Researcher: The target is a DUF4440 domain-containing protein from the Rhodococcus erythropolis group: MTHARTPADLHRLFGGALERRDLEALISLFDDEAVLDMGGELVSGQDNLRDALSAYLALDLTMEISTRSVHESGGIALLAAEWKSAPRTNPSLISEGVSVEVARRQPDGRWLFLVDVPSFGAN

The starting nanobody, numbered sequentially along its chain, is: DVQLVESGGGVVQPGGSLRLSCVASGYTSGLIVMGWYRQAPGKEREKVAHIIVNSLPIYADSAKGRFTISRDESKNTVYLQMNSLRPEDTAAYYCRAVDILSGREYWGQGTLVTVSS

Computed backbone of the complex, before any changes:
């Protein structure tokens, strides 16, 4: 199983898992205490995250994600990425935005998302 | 595009119940998050309850234990069952949906709920 060795690996692994529609790979990128902002609603708890991510996968999106910045101090990183996506069934319906995440390094050296805001500053 | 139409508001006495409905139409496949805000006169609009597809409800503290949100995917409809209503629940209730694909936010016209003796 591929793991994030650096904070930026999280963006690459997330994009890959989404393209493959691999729910288990997606959920594996999130800390047990992670919080996901979904349309302004905070989702926490692994069962809840699984439900939210499963609904997201059902949209069958392409995803281009590019790390914009990484700021690391101790075992905490603040990440930003630019992303662009479209449903495979309607690829001309392009959406784009900026995500902001907090990642936390685990005792085994892996990095996991602790806070994920996929559409930062949207509205 | 997406349109949201609310119904079910009205006048009710304290302790009473109302069920609000919000029907979504148009291109609705990306509406992962749907729910309700409310705004009382002279107050800021506040969250009431939202539901994420696959029946994950999220409630504001003021709604917990009294209000229940549910969604019927086959009818593109979200419901807010409001029980044990109090005068402080008096507000315009607005349906809200977020198209997670575009990040675009949609609002209904609002439905008025008045709780008074």
């Amino acid at each position: 199983m591929t793991h994030a060795r650096t904070p930026a690996d999280l963006h690459r692994l997330f994009g890959g898992a989404l393209e493959r529609r691999d729910l288990e790979a997606l959920i594996s990128l999130f800390d047990d205490e992670a919080v996901l902002d979904m349309g302004g609603e905070l989702v926490s708890g692994q069962d809840n995250l699984r439900d939210a991510l499963s609904a997201y996968l059902a949209l069958d999106l392409t995803m281009e994600i590019s790390t914009r910045s990484v700021h690391e101090s101790g075992g905490i990183a603040l990440l930003a990425a630019e992303w662009k996506s479209a449903p495979r069934t309607n690829p001309s319906l392009i959406s784009e935005g900026v995500s902001v995440e907090v990642a936390r390094r685990q005792p085994d050296g892996r990095w996991l998302f602790l806070v994920d805001v996929p559409s930062f500053g949207a509205n | 595009d997406v349109q949201l139409v609310e119904s079910g508001g009205g006048v009710v006495q304290p302790g009473g119940s109302l069920r609000l409905s919000c029907v979504a139409s148009g291109y609705t496949s990306g509406l992962i998050v749907m729910g309700w805000y409310r705004q009382a006169p002279g107050k800021e609009r506040e969250k009431v309850a939202h539901i994420i597809v696959n029946s994950l409800p999220i409630y504001a503290d003021s709604a917990k234990g009294r209000f229940t949100i549910s969604r019927d995917e086959s009818k593109n409809t979200v419901y807010l069952q409001m029980n044990s209503l109090r005068p402080e629940d008096t507000a315009a209730y607005y349906c809200r949906a977020v198209d997670i694909l575009s990040g675009r936010e949609y609002w209904g016209q609002g439905t008025l709920v008045t709780v008074s003796s």

Modeller: All structures and outcomes here are computed predictions, untested by experiment.

Researcher: What happens on changing the binder's arginine 96 to serine and leucine 101 to isoleucine?

Modeller: Predicted affinity is lower, so the start remains the working design. In its CDR3 loop, Arg96 hydrogen-bonds to the backbone of target Gly39, and Leu101 rests against target Leu59 and Leu61. Serine is probably too short for that bond, but the variant cannot be placed reliably, and either edit could be responsible.

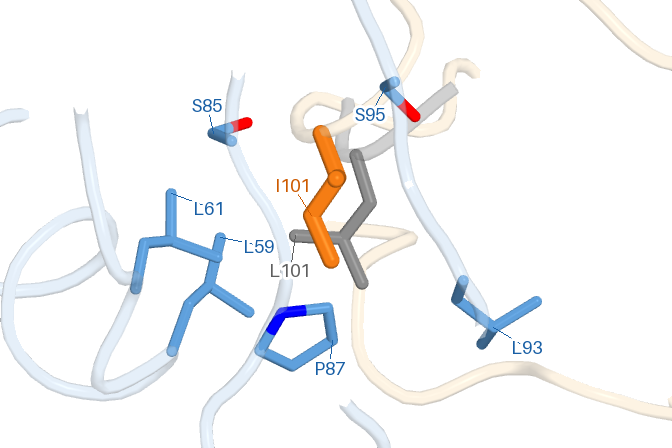
Leucine 101 to isoleucine, with the old side chain gray, the new one orange, and target residues including Leu59 and Leu61 blue. In every panel, a dashed line is a polar contact in that particular model; the text goes by what most predictions agree on, which may be fewer bonds.

Researcher: How about valine 33 to leucine, asparagine 54 to histidine and leucine 56 to aspartate?

Modeller: The calculation disfavors them and leaves the binding geometry uncertain. In the working design, CDR1's Val33 meets target Met38, while in CDR2 Asn54 has no stable partner and Leu56 touches target Val43 and Asn48. Aspartate might be repelled by the target's nearby Asp47 and Asp51.

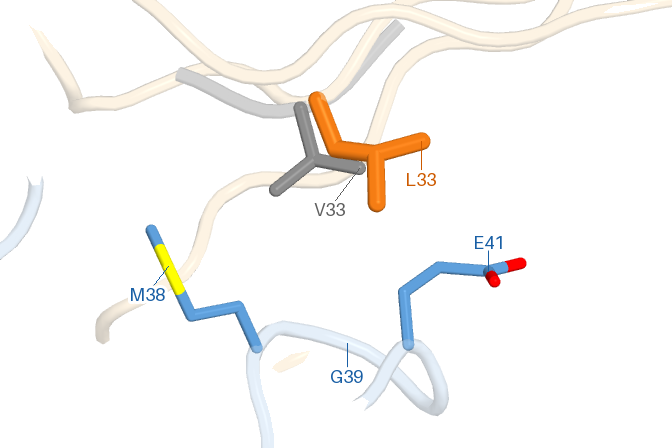
Valine 33 to leucine, beside target Met38, Gly39 and Glu41.

Researcher: And isoleucine 52 to aspartate, valine 98 to leucine and leucine 101 to threonine?

Modeller: That variant is predicted to bind far worse. Binder Ile52, Val98 and Leu101 normally cover target Met38, Gly39 and the Leu59–Leu61 patch, respectively. Polar replacements at 52 and 101 plausibly suit these greasy surfaces poorly, though no dependable structure confirms it.

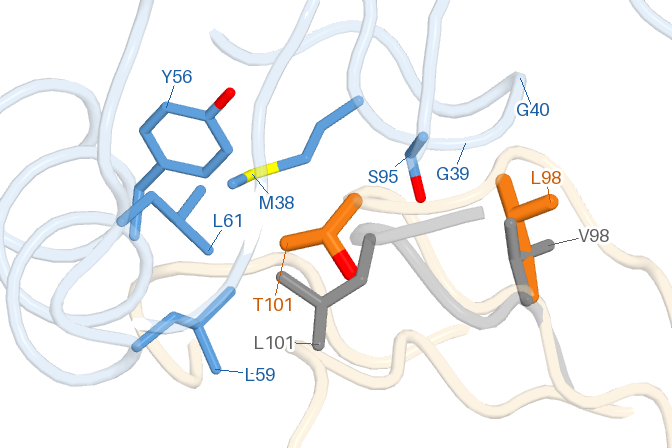
Leucine 101 to threonine and valine 98 to leucine, overlaid on the earlier pose near target Gly39, Leu59 and Leu61.

Researcher: What about glycine 30 to aspartate with leucine 101 to isoleucine?

Modeller: The pair is predicted to be harmful, and its contacts are unresolved. Binder Gly30 has no lasting contact to lose. Isoleucine branches closer to the backbone than leucine and may fit the target's leucines less well, but this step does not isolate it.

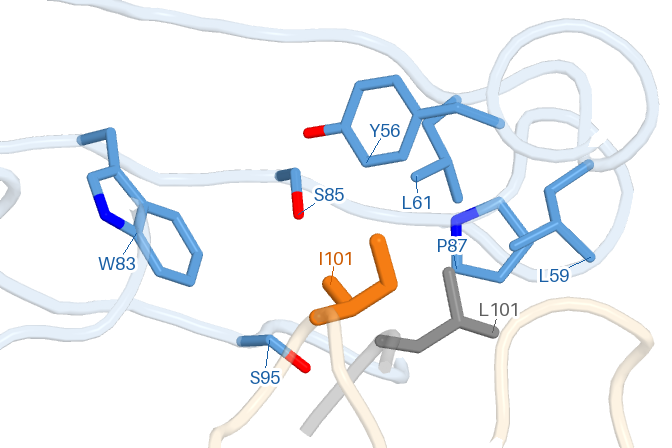
Leucine 101 to isoleucine, near target Leu59, Leu61 and Trp83.

Researcher: Suppose we change leucine 56 to arginine and valine 98 to glycine.

Modeller: Predicted affinity is higher, and this becomes the working design. Binder position 56 trades packing against target Val43 and Asn48 for a salt bridge to Asp51, while Gly98 only grazes target Gly39. In the binder's framework, Tyr37 gains a hydrogen bond to target Glu41, and Lys47 loses its bond to target Gly40. Charge pairing and reduced bulk may both contribute.

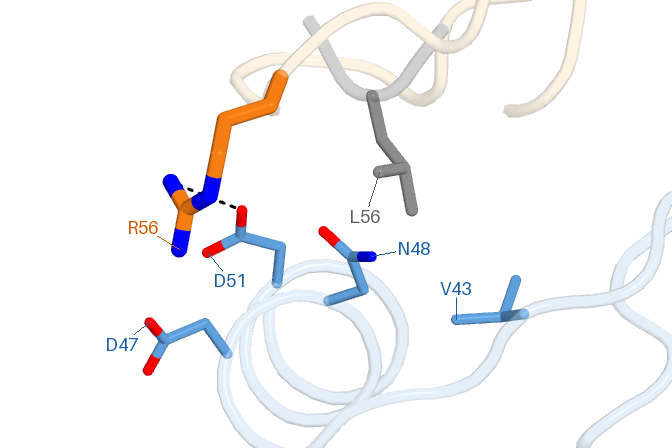
Leucine 56 to arginine, among target Val43, Asp47, Asn48 and Asp51.

Researcher: From there, valine 33 to isoleucine and leucine 101 to glutamate?

Modeller: This is predicted to bind worse, with no trustworthy placement. Binder Val33 currently sits against target Met38 and Glu41, and Leu101 against target Leu61, its backbone bonded to target Ser95. Burying a charge beside leucine is probably costly, and isoleucine may crowd position 33.

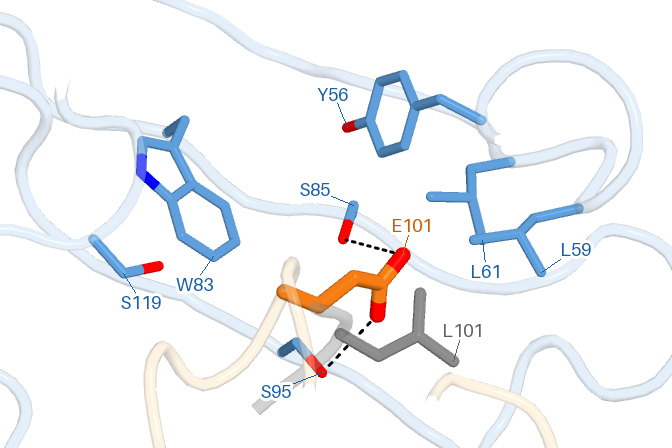
Leucine 101 to glutamate, near target Leu61, Trp83 and Ser95.

Researcher: What do isoleucine 100 to valine and arginine 104 to lysine do?

Modeller: They are predicted to be helpful, and both carry forward. Binder Val100 keeps target Met38 and Tyr56 but gives up Leu59, while Lys104, like the arginine, just brushes target Asn123. These contacts do not explain the gain.

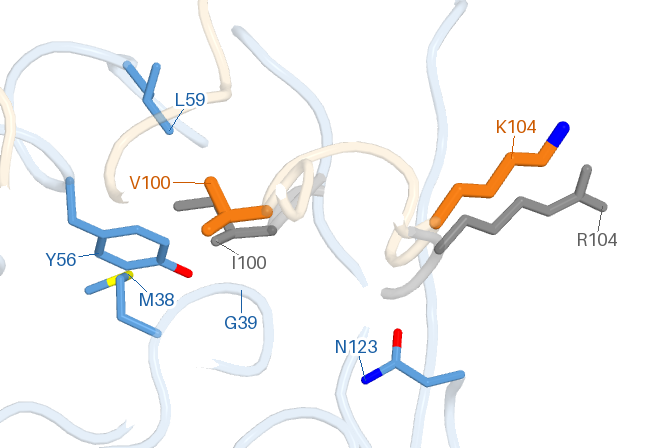
Isoleucine 100 to valine and arginine 104 to lysine, with target Met38, Tyr56 and Asn123.

Researcher: And isoleucine 32 to leucine with glutamate 105 to glutamine?

Modeller: Predicted affinity is about the same, so neither is kept. Binder Leu32 retains target Ala55 and Tyr56 and swaps Met38 for Leu59, perhaps an even hydrophobic trade. Position 105 makes only glancing contact either way.

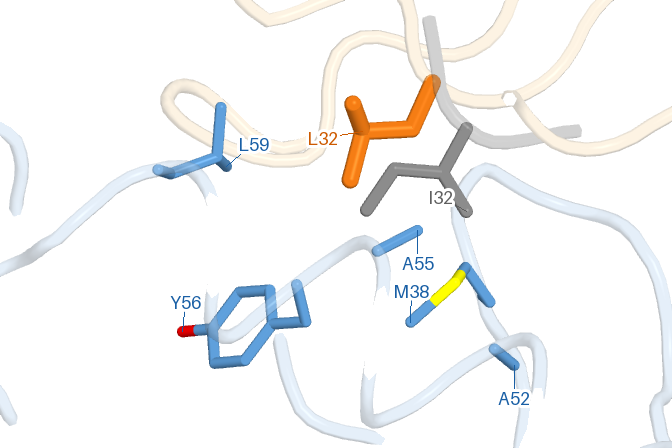
Isoleucine 32 to leucine, among target Met38, Ala55, Tyr56 and Leu59.

Researcher: What if glutamate 105 to glutamine comes with isoleucine 58 to histidine?

Modeller: That is predicted to be harmless but no improvement, and the working design stands. Binder position 58 loses its faint touch on target Asn48, and Gln105 skims target Gly39, Gly40 and Asn123. Such marginal contacts may leave little at stake here.

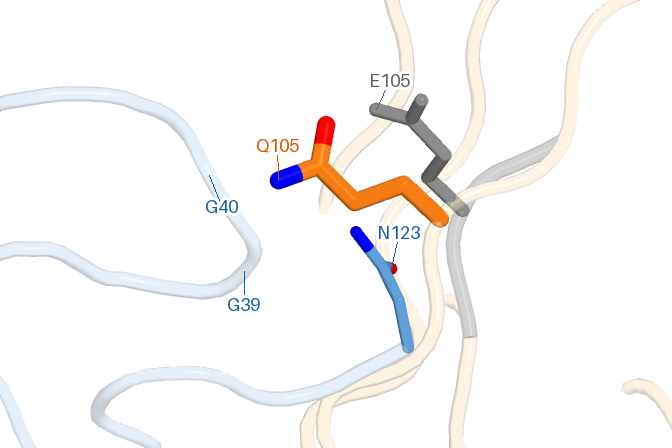
Glutamate 105 to glutamine, near target Gly39, Gly40 and Asn123.

Researcher: How do isoleucine 32 to proline and valine 33 to proline fare?

Modeller: The calculation strongly disfavors them and gives no reliable complex. Binder Ile32 normally covers target Met38, Ala55 and Tyr56, and Val33 meets target Met38 and Glu41. Proline restricts the backbone and lacks an amide hydrogen, so two in a row probably distort this stretch of CDR1.

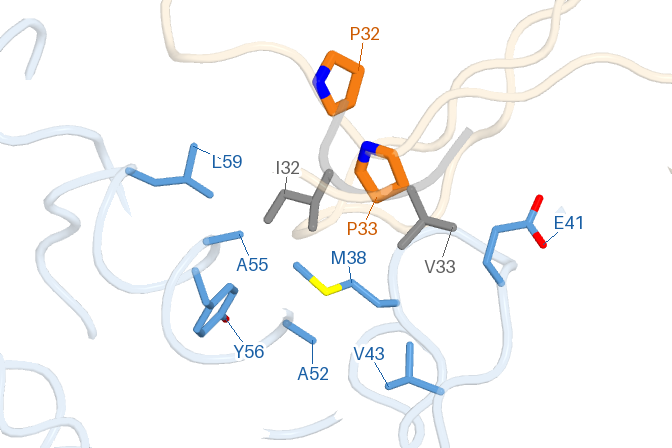
Isoleucine 32 to proline and valine 33 to proline, near target Met38, Glu41, Ala55 and Tyr56.

Researcher: And serine 29 to phenylalanine with glutamate 105 to glutamine?

Modeller: The calculation favors this pair, and both are kept. Where serine scarcely reaches target Leu59, CDR1's Phe29 lies against Leu59 and Pro87. Binder Gln105 now packs against target Asn123, with a hydrogen bond between their backbones. The ring plausibly buries more nonpolar surface, though neither edit is isolated.

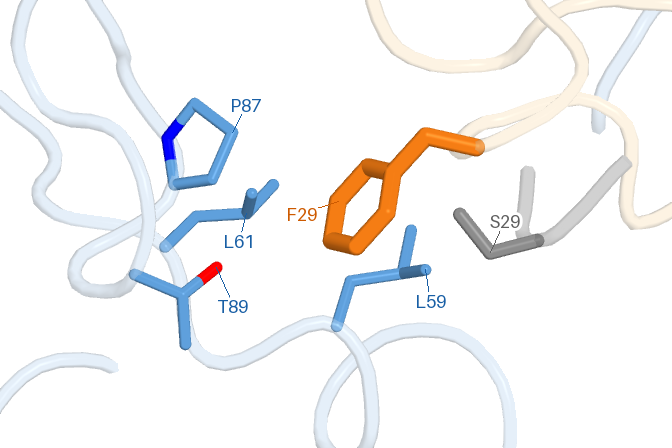
Serine 29 to phenylalanine, beside target Leu59 and Pro87.

Researcher: What about isoleucine 32 to leucine, isoleucine 58 to histidine and serine 102 to threonine?

Modeller: This variant is predicted to bind better and becomes the working design. Binder Leu32 keeps target Ala55 and Leu59, His58 settles against target Asn48, and Thr102 stays peripheral. Binder Leu101 regains target Leu59, while Gln105 loses its backbone bond. Snugger packing may help, but the contacts single out no edit.

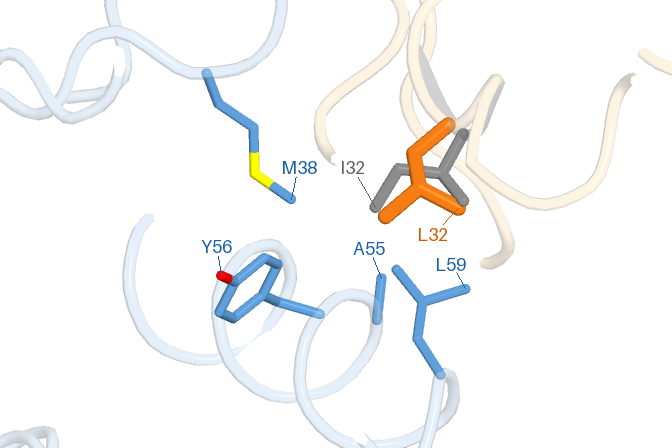
Isoleucine 32 to leucine, beside target Ala55 and Leu59.

Researcher: Next, phenylalanine 29 to tyrosine, histidine 50 to tyrosine and serine 55 to arginine?

Modeller: Predicted affinity is higher, and all three carry forward. Binder Tyr29 keeps the ring's packing and adds a hydrogen bond to target Leu59's backbone. In CDR2, Tyr50 still lies against target Glu41 but lacks histidine's hydrogen bond. Arg55 retains target Asp51, reaches Ala55 and bonds to Ser54. The new contacts may outweigh the lost one.

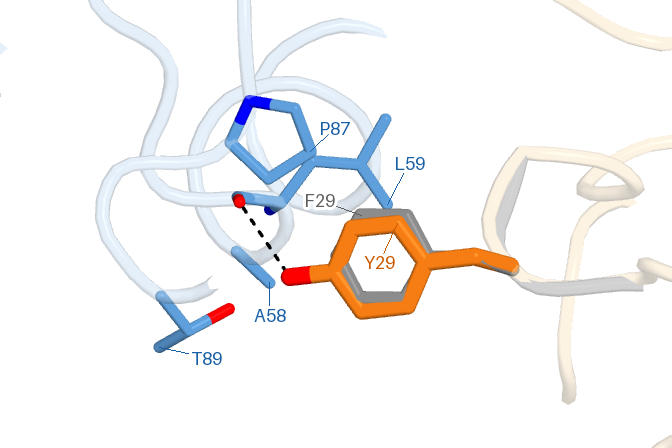
Phenylalanine 29 to tyrosine, near target Ala58, Leu59 and Pro87.

Researcher: And arginine 56 to tyrosine with leucine 101 to methionine?

Modeller: This step is predicted to be harmful. Binder Tyr56 touches target Asp51 but forfeits arginine's salt bridges to Asp47 and Asp51, and neighboring binder Arg55 loses its contacts too. Met101 keeps target Leu61 but loses Leu59 and the hydrogen bond to Ser95. Either set of losses could matter.

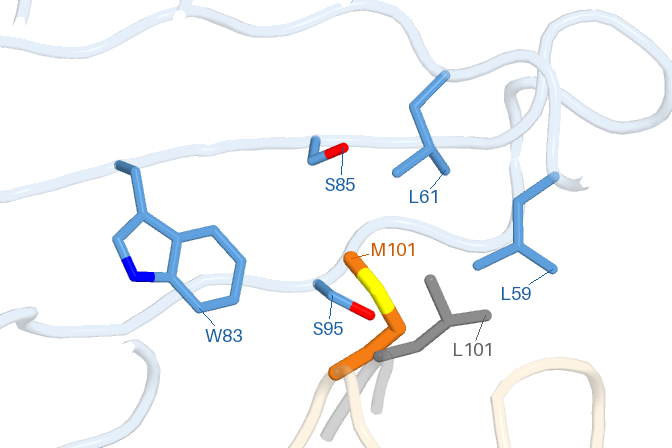
Leucine 101 to methionine, among target Leu59, Leu61 and Ser95.

Researcher: What follows from leucine 32 to glutamine, glycine 98 to valine and glycine 103 to leucine?

Modeller: Predicted affinity is much lower. Binder Gln32 leaves target Ala55 and Leu59 for Met38. Where the glycines hardly make contact, Val98 presses on target Gly39 and Leu103 on target Pro118 and Ser119. Lost hydrophobic cover, or a crowded and less flexible CDR3, may be the cost.

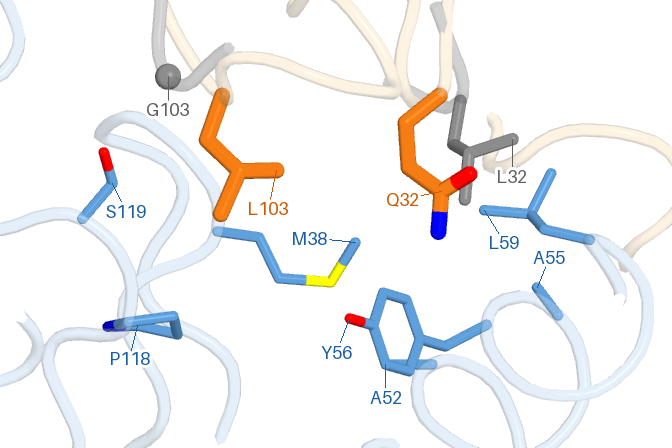
Leucine 32 to glutamine and glycine 103 to leucine, with target Met38, Ala55, Leu59, Pro118 and Ser119.

Researcher: How about valine 33 to tyrosine and histidine 58 to asparagine?

Modeller: That variant is predicted to bind far worse. Binder Tyr33 keeps target Glu41 but loses Met38 and Gly39, and Asn58 only grazes target Asn48. The ring is probably too large for valine's space, consistent with the earlier leucine and isoleucine variants, though each includes other edits.

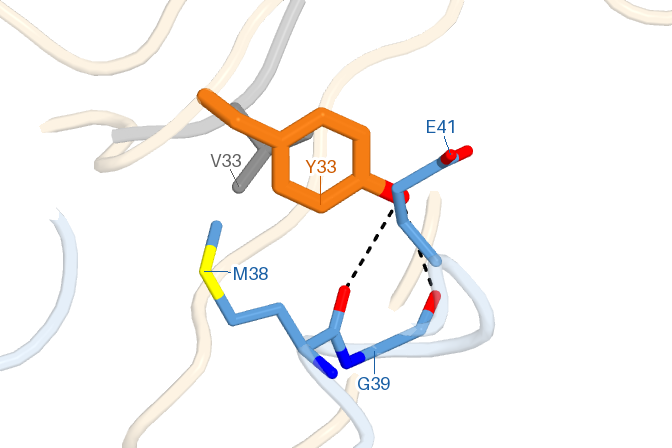
Valine 33 to tyrosine, beside target Met38, Gly39 and Glu41.

Researcher: And valine 33 to tyrosine with isoleucine 52 to glycine and arginine 56 to tyrosine?

Modeller: They are strongly disfavored by the calculation, which finds no convincing arrangement. Binder Val33 and Ile52 ordinarily share target Met38, with Ile52 also covering target Ala52. Glycine has no side chain to offer there, and tyrosine cannot replace Arg56's salt bridges, so packing and charge pairing probably both suffer.

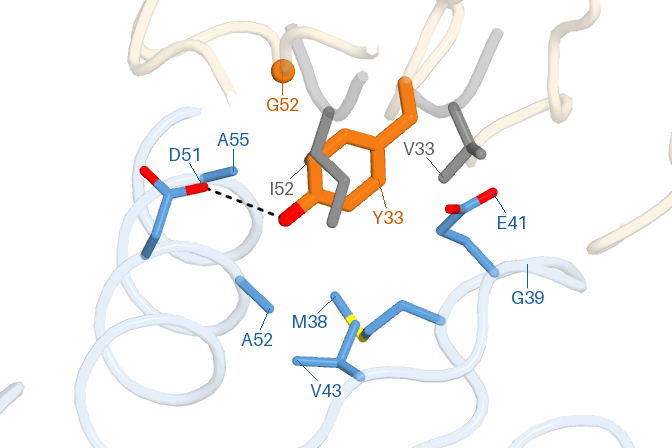
Valine 33 to tyrosine and isoleucine 52 to glycine, near target Met38, Glu41 and Ala52.

Researcher: What do tyrosine 29 to tryptophan, tyrosine 50 to histidine and leucine 101 to phenylalanine do?

Modeller: Together they are predicted to be very harmful. Binder Trp29 adds target Leu93 but loses the hydrogen bond to Leu59, and His50 meets target Glu41 without recovering its earlier bond. Phe101 keeps target Leu61 but gives up Leu59 and the bond to Ser95. The bigger side chains at 29 and 101 may fit less precisely.

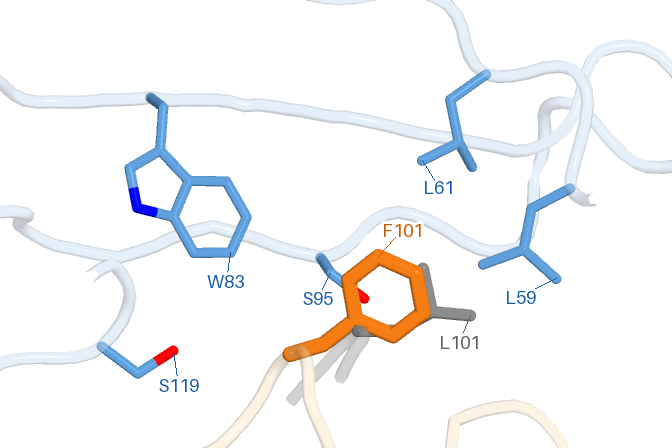
Leucine 101 to phenylalanine, among target Leu59, Leu61 and Ser95.

Researcher: And arginine 55 to serine, arginine 56 to leucine and threonine 102 to serine?

Modeller: Predicted affinity is far lower. Binder Ser55 and the backbone of Leu56 hydrogen-bond to target Asp51, but both salt bridges and the bond to target Ser54 disappear. Position 102 keeps the same light contacts. Removing positive charge from an acidic patch is a plausible cause.

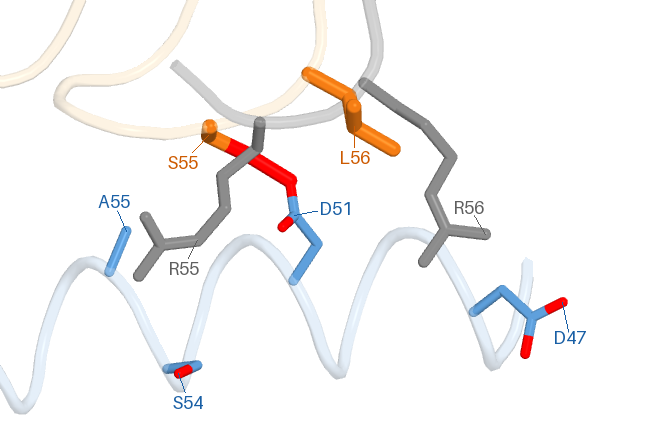
Arginine 55 to serine and arginine 56 to leucine, facing target Asp47, Asp51, Ser54 and Ala55.

Researcher: Which design comes out best overall?

Modeller: The working design from the step that introduces Tyr29, Tyr50 and Arg55. It also carries Leu32, Arg56, His58, Gly98, Val100, Thr102, Lys104 and Gln105, has a confidently modelled interface, and is predicted to bind far better than the start. Its sequence is: DVQLVESGGGVVQPGGSLRLSCVASGYTYGLLVMGWYRQAPGKEREKVAYIIVNRRPHYADSAKGRFTISRDESKNTVYLQMNSLRPEDTAAYYCRAGDVLTGKQYWGQGTLVTVSS

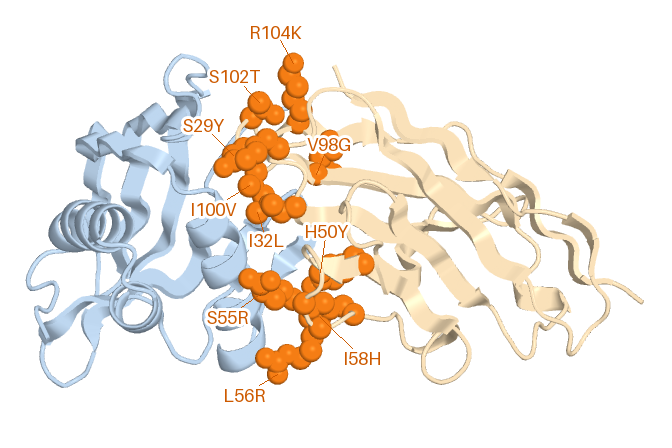
The whole final complex, with the target pale blue, the binder pale orange and side chains that differ from the start as orange spheres.

Researcher: So what does this target want from a binder?

Modeller: The predictions favor moderately sized aliphatic side chains at binder positions 32, 33, 52, 100 and 101, covering target Met38, Ala52, Ala55, Tyr56, Leu59 and Leu61. Around that core, they favor tyrosine at 29 against target Leu59 and Pro87, and arginines at 55 and 56 facing the target helix bearing Asp47 and Asp51. Binder Tyr37, Lys47 and Arg96 supply polar and charged partners for target Glu41.

Since the edits come in groups, individual preferences remain inferences. The predictions argue against enlarging Val33, replacing Leu101, placing prolines at 32 and 33, putting polar groups in the core, adding bulk at Gly98 and Gly103, or removing the positive charge at 56.